# A minibinder for a nuclear transport factor 2 family protein

The target is a nuclear transport factor 2 family protein from Actinomycetota, and the sequence used may be just one domain of it.

Target sequence: MDRSFFHRYLSAWGARDVDALMAFFTDDVVFRDTTTGHGATGSAKMRRFAEASFASYPDSHFELRTHVCDGTTFAMEWVMRPGDIPGVSFGRIIDGRIAEQRDYWDGRLLP

Starting binder, 94 residues: NEREEKLREFVERLRKESGMSPEEIREILKKFAEALENGDEDELIEAFKEFVKKMRKKGRYNPRFAWEFFSFFDEIFDDGFDSDVLDELRRFIR

The site centres on a helical stretch of the target that includes Lys45, Arg48, Phe49, Ala52 and Ser56. Around it lie His38 on a strand and Tyr57, Pro58, Leu110 and Pro111 in loops. The binder faces this surface with helices 3 and 4 and the loop between them. Below, target residues are marked as such, and all others belong to the binder.

Every structure and outcome here is computed rather than measured, with effects judged by comparing predicted interfaces. Each candidate is built from, and compared with, the best design so far.

## The charged patch at target Lys45 and Arg48

The first candidate, E41D+E75N+D87E, ranks higher than the starting design. On helix 3, Asp41 keeps the glutamate's contact with target Arg48 and adds a salt bridge. On helix 4, Asn75 hydrogen-bonds to target Lys45, which Glu75 only grazed. Position 87 stays clear of the target, and Arg64 leaves target Leu110. The new polar bonds plausibly explain the gain, though neither is isolated. All three changes carry forward.

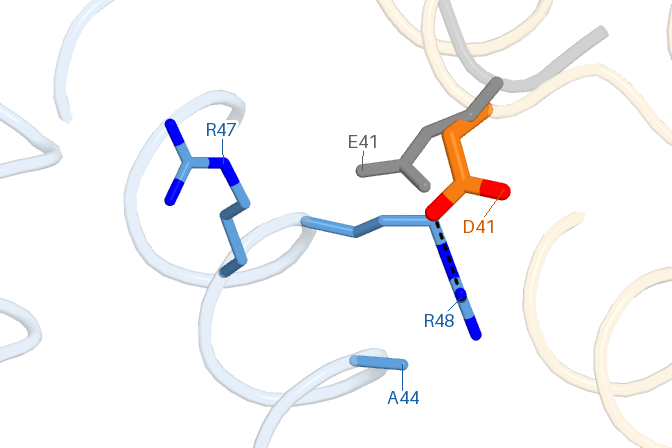
E41D near target Ala44, Arg47 and Arg48, with the old side chain in gray, the new one in orange and target residues in blue. Only one of the repeated predictions is pictured each time, with dashes for its possible hydrogen bonds; the text goes by what most predictions agree on, which may be fewer bonds.

K49E+F70I+D78E scores far below the best design so far, and the model cannot place this binder reliably. Phe70 had rested against target Arg48 and Ala52, Asp78 had paired with that arginine, and Lys49 was peripheral. Losing the broad ring or lengthening the acid could matter, but there are no dependable new contacts to tell us which.

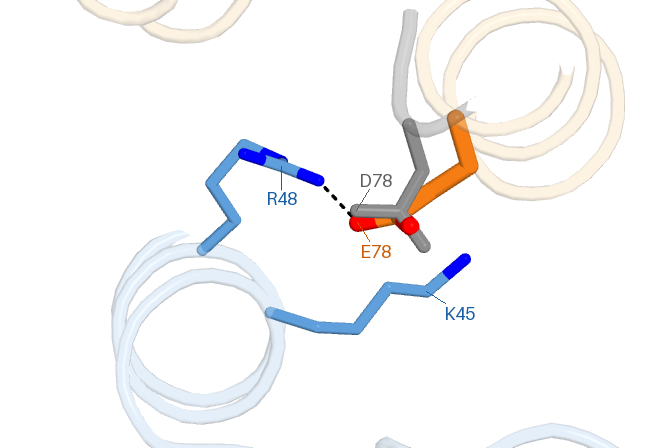
D78E beside target Lys45 and Arg48.

## Helix 3 along the target's helix

With D41E+F48W+K49W, the design ranks far lower. Trp48 keeps the phenylalanine's contacts with target Ala52 and Ala55 and hydrogen-bonds to the former's backbone. Trp49 reaches target Phe54 and Ala55, while Glu41 forms salt bridges with target Arg47 and Arg48. The contacts look richer, so they do not explain the drop.

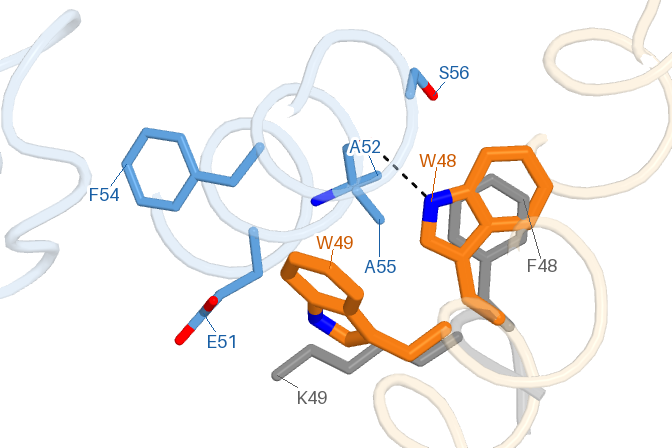
F48W and K49W near target Glu51, Ala52, Phe54, Ala55 and Ser56.

L44T+R56V also falls far below the best design so far, leaving the binder's position uncertain. Arg56 had lain against target Pro58 and hydrogen-bonded to the backbone of target Ser56, a bond valine's side chain cannot make. Leu44 hardly met the target but may support the binder's fold. Both replacements branch close to the backbone, which helices tend to disfavor.

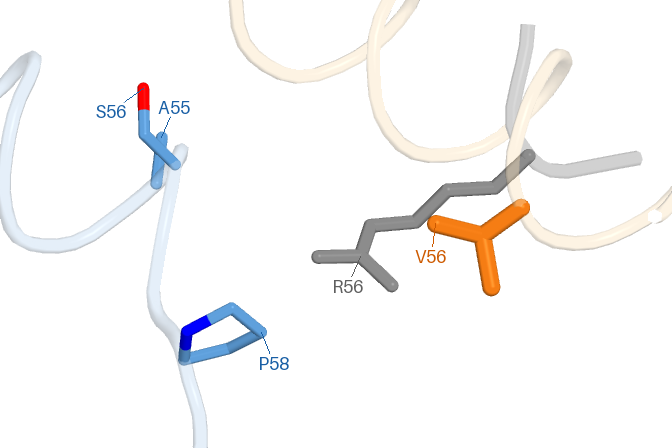
R56V beside target Ala55, Ser56 and Pro58.

Next, I45T+E68D ranks lower. Thr45 touches target Arg48 and Glu51 as isoleucine did, but offers less nonpolar surface to their long side chains, a possible cost. Asp68 gains a hydrogen bond to target His38, which Glu68 only brushed, and Lys49 pairs with target Glu51. Meanwhile Trp67 loses its hydrogen bond to target Ser56.

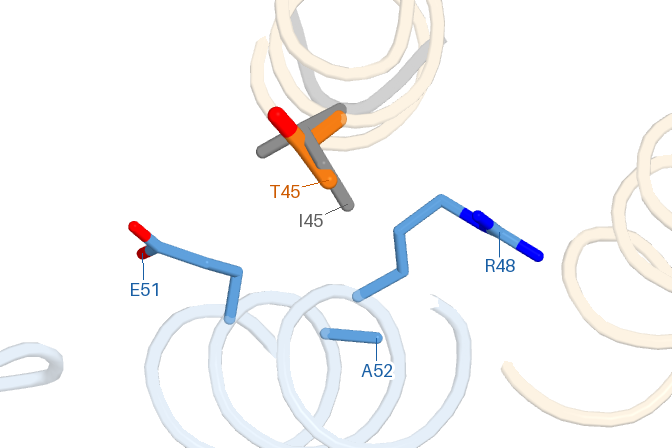
I45T near target Arg48, Glu51 and Ala52.

## Helix 4 between target His38 and Arg48

The candidate L44W+E68D+F70E scores far below the best design so far. Trp44 now leans on target Arg48 and Asp68 bonds to target His38, while Trp67 again loses its bond to target Ser56. Glu70 keeps the contact with target Ala52 but gives up the one with target Arg48. Putting a charge where an aromatic ring sat may be expensive, even near an arginine.

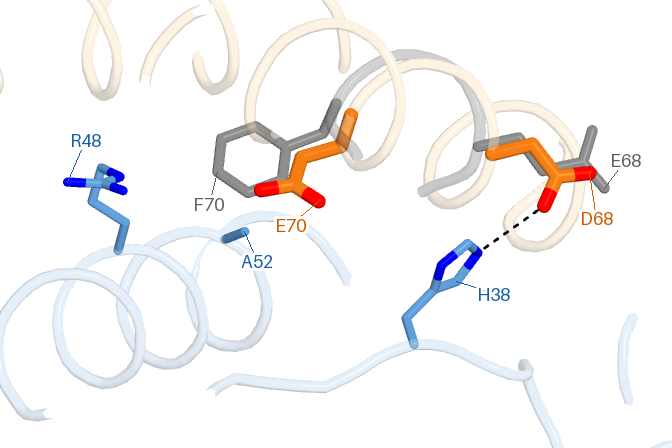
F70E and E68D near target His38, Arg48 and Ala52.

W67M+D74S ranks lower. Met67 covers much of the tryptophan's patch, including target Phe49 and Ala52, but lacks the contact with target Ser53 and the hydrogen bond to target Ser56. Asp74 had formed salt bridges with target Lys45 and Arg48, whereas neutral Ser74 only hydrogen-bonds to the arginine. Asn75 also loses its bond to target Lys45. Weaker charge pairing is one plausible cause.

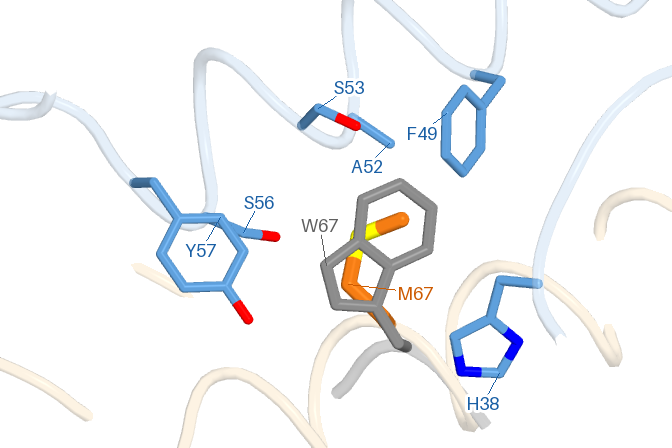
W67M among target His38, Phe49, Ala52, Ser53, Ser56 and Tyr57.

D41E+S71R+F77M lands far lower in the ranking. Glu41 preserves the salt bridge to target Arg48, and Arg71 bonds to target His38, which serine had only skimmed. Met77, however, loses the phenylalanine's contact with target Arg48. An arginine's flat, charged end sits well against an aromatic ring, so that loss may contribute, as may the added bulk at position 71.

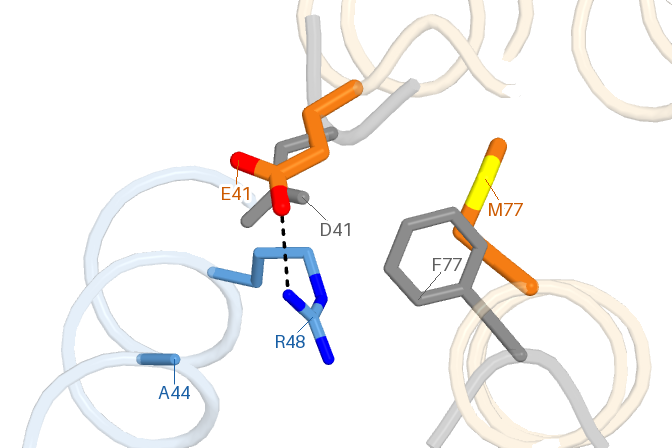
D41E and F77M near target Ala44 and Arg48.

For F48A+F70H, the score is far below the best design so far, and no trustworthy arrangement of the complex emerges. The two phenylalanines had flanked target Ala52, with Phe48 also covering target Ala55 and Phe70 meeting target Arg48. Small alanines leave room for large nonpolar partners, which neither replacement supplies.

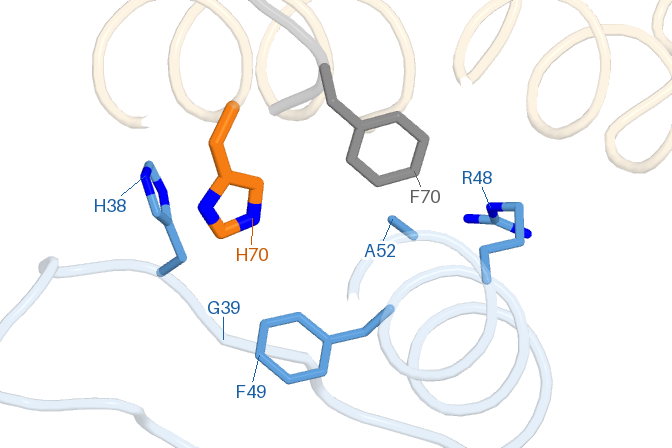
F70H, with the variant laid onto the earlier design's pose, near target His38, Arg48, Phe49 and Ala52.

## The connecting loop and its neighboring helices

L44N+Y61S ranks far lower. Tyr61 had reached from the loop to lie against target Ser56 and hydrogen-bond to its backbone; Ser61 merely brushes target Pro111. Arg56 and Trp67 lose their bonds to target Ser56 too, suggesting that the tyrosine helps organize this corner. Asn44 loses leucine's faint target contact and may also unsettle the fold.

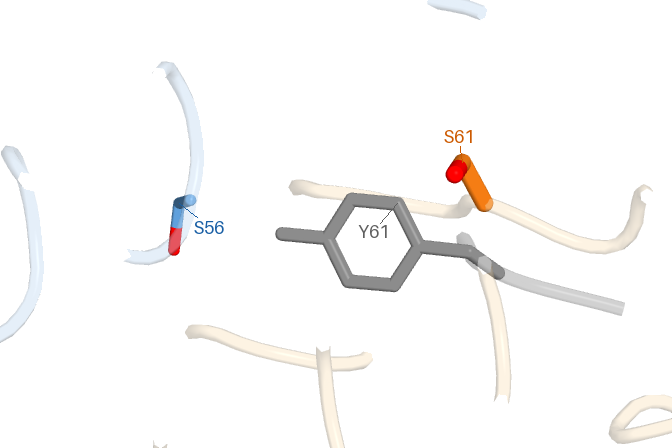
Y61S beside target Ser56.

P63L+R64L+F70L likewise scores far below the best design so far. Leu63 keeps proline's contacts with target Tyr57 and Pro111, and Leu64 gains contacts with target Thr36 and Leu110. Leu70, though, scarcely reaches target Ala52 and leaves target Arg48, while Trp67 loses its bond to target Ser56. Nonpolar character alone may not replace the shape of Phe70.

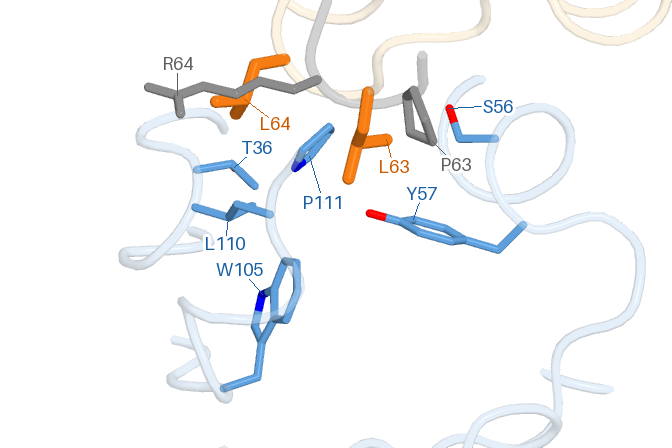
P63L and R64L near target Thr36, Ser56, Tyr57, Leu110 and Pro111.

The pair N62W+D74Y ranks far lower, with no dependable placement of the binder. Asn62 had only grazed target Pro111, whereas Asp74 had engaged target Lys45 and Arg48 together. Tyrosine removes that negative charge and adds bulk, a likely problem, although a tryptophan in the loop could also be disruptive.

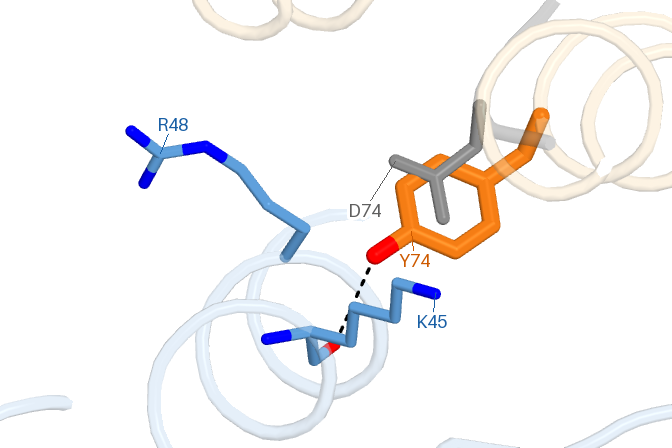
D74Y beside target Lys45 and Arg48.

## The face spanning target His38, Ser56 and Arg48

F48Y+E68D scores above the best design so far. Tyr48 keeps the ring against target Ala52 and Ala55, and its hydroxyl adds a hydrogen bond to target Ser56 as Trp67 loses its own. Asp68 bonds to target His38. Since E68D also appeared in lower-ranking candidates, tyrosine is the more tempting explanation, but it is not tested alone. Both changes carry forward.

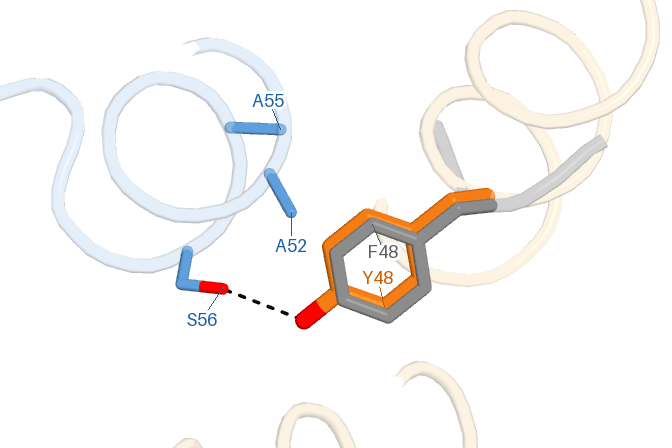
F48Y beside target Ala52, Ala55 and Ser56.

Against this updated design, I45H+Y61M ranks far lower. His45 retains contact with target Glu51 but not target Arg48. Met61 is only faintly in touch with target Ser56 and lacks the hydroxyl that could bond to its backbone. Both replacements tried for Tyr61 lose that bond, consistent with a need for its reach and polar tip.

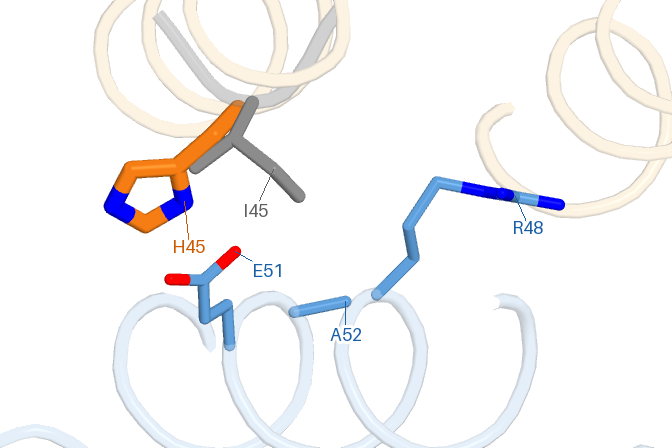
I45H near target Arg48, Glu51 and Ala52.

S71E+D74S comes in far below the best design so far. Glu71 still touches target His38 but loses the hydrogen bond that Ser71 makes in this background. Ser74 again trades salt bridges with target Lys45 and Arg48 for a hydrogen bond to the arginine. Asp78 picks up a salt bridge with the lysine, apparently without making up the loss.

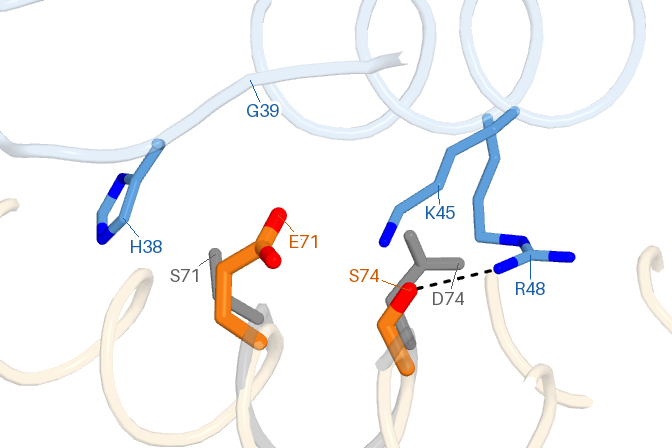
D74S and S71E near target His38, Gly39, Lys45 and Arg48.

K30R+W67M ranks higher. Position 30, on helix 2, lies off the interface before and after. Met67 stays against target Phe49, Ala52 and Ser56 but releases target His38 and Ser53, and Ser71 loses its bond to target His38. These thinner contacts do not explain the gain. Unlike the earlier Met67 candidate, this one keeps Asp74 and has Tyr48 bonding to target Ser56, which may make tryptophan dispensable. Both changes carry forward.

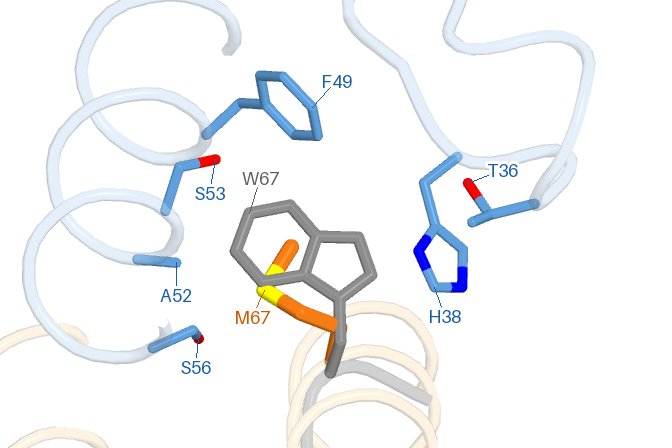
W67M among target Thr36, His38, Phe49, Ala52, Ser53 and Ser56.

D41E+K49Y+P63L ranks about level with the best design so far and is not kept. Glu41 adds a salt bridge to target Arg47, Tyr49 settles against target Ala55, and Leu63 extends from target Tyr57 to target Leu109 and Leu110. Met67 shifts toward target His38, away from target Ala52 and Ser56. Gains at the edges may be offset at the centre.

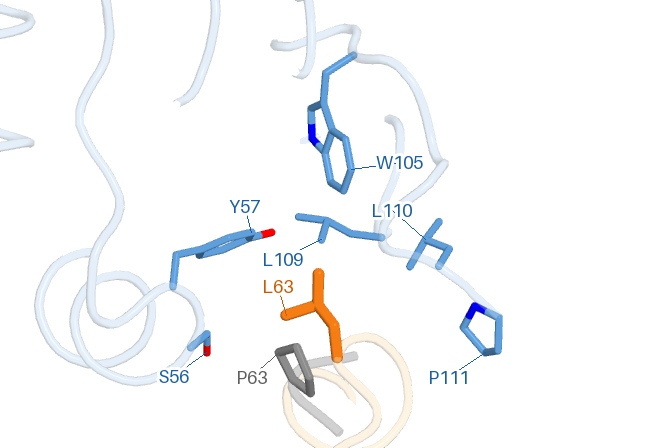
P63L near target Tyr57, Trp105, Leu109, Leu110 and Pro111.

F70R+F77Y scores far below the best design so far. Arg70 touches target Ala52 but no longer target Arg48, whose charge may repel it, and Tyr77 only skims that arginine. Ile45 loses contact with it too, while Asp74 and Asn75 lose their bonds to target Lys45. The whole charged patch appears to loosen.

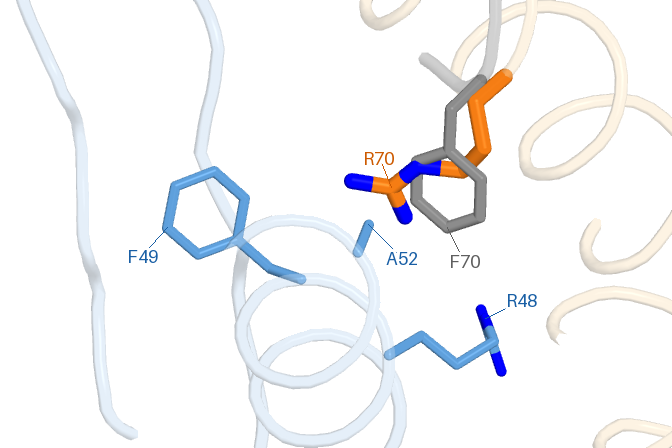
F70R near target Arg48, Phe49 and Ala52.

## The whole interface

The best design overall is the K30R+W67M candidate, which carries K30R+E41D+F48Y+W67M+E68D+E75N+D87E relative to the start. It ranks far higher than the starting design, and its interface is predicted with confidence.

Final sequence: NEREEKLREFVERLRKESGMSPEEIREILRKFAEALENGDDDELIEAYKEFVKKMRKKGRYNPRFAMDFFSFFDNIFDDGFDSDVLEELRRFIR

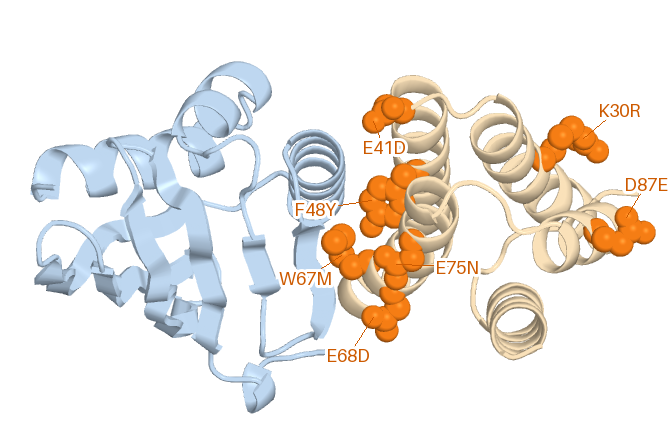
The final complex, with the target in pale blue, the binder in pale orange and side chains that differ from the start as orange spheres.

Because changes always came in groups, what this target wants must be inferred from patterns. Around target Arg48, the predictions favor acids at binder positions 41, 74 and 78, with nonpolar support from Ile45, Phe70 and Phe77. Asp74 and Asn75 also engage target Lys45. Position 41 appears able to take either acid.

Over target Ala52 and Ala55, they favor an aromatic ring at 48, with tyrosine also reaching target Ser56. Arg56 and Tyr61 hydrogen-bond to that serine's backbone. Position 67 suits a sizeable nonpolar side chain against target Phe49, methionine in the best design, and Asp68 offers a short polar partner for target His38. Pro63 and Arg64 meet the target's loops at the edge.

The predictions argue against replacing Phe70, removing the charge at 74, or giving up Tyr61, since every candidate doing so ranks lower. They also counsel caution with polar residues at 45, long side chains at 71, and replacements for Leu44, Arg56 or Phe77. Extra contacts at the rim are not enough by themselves: the favored designs keep aromatic rings over the target's alanines and negative charge beside its lysine and arginine.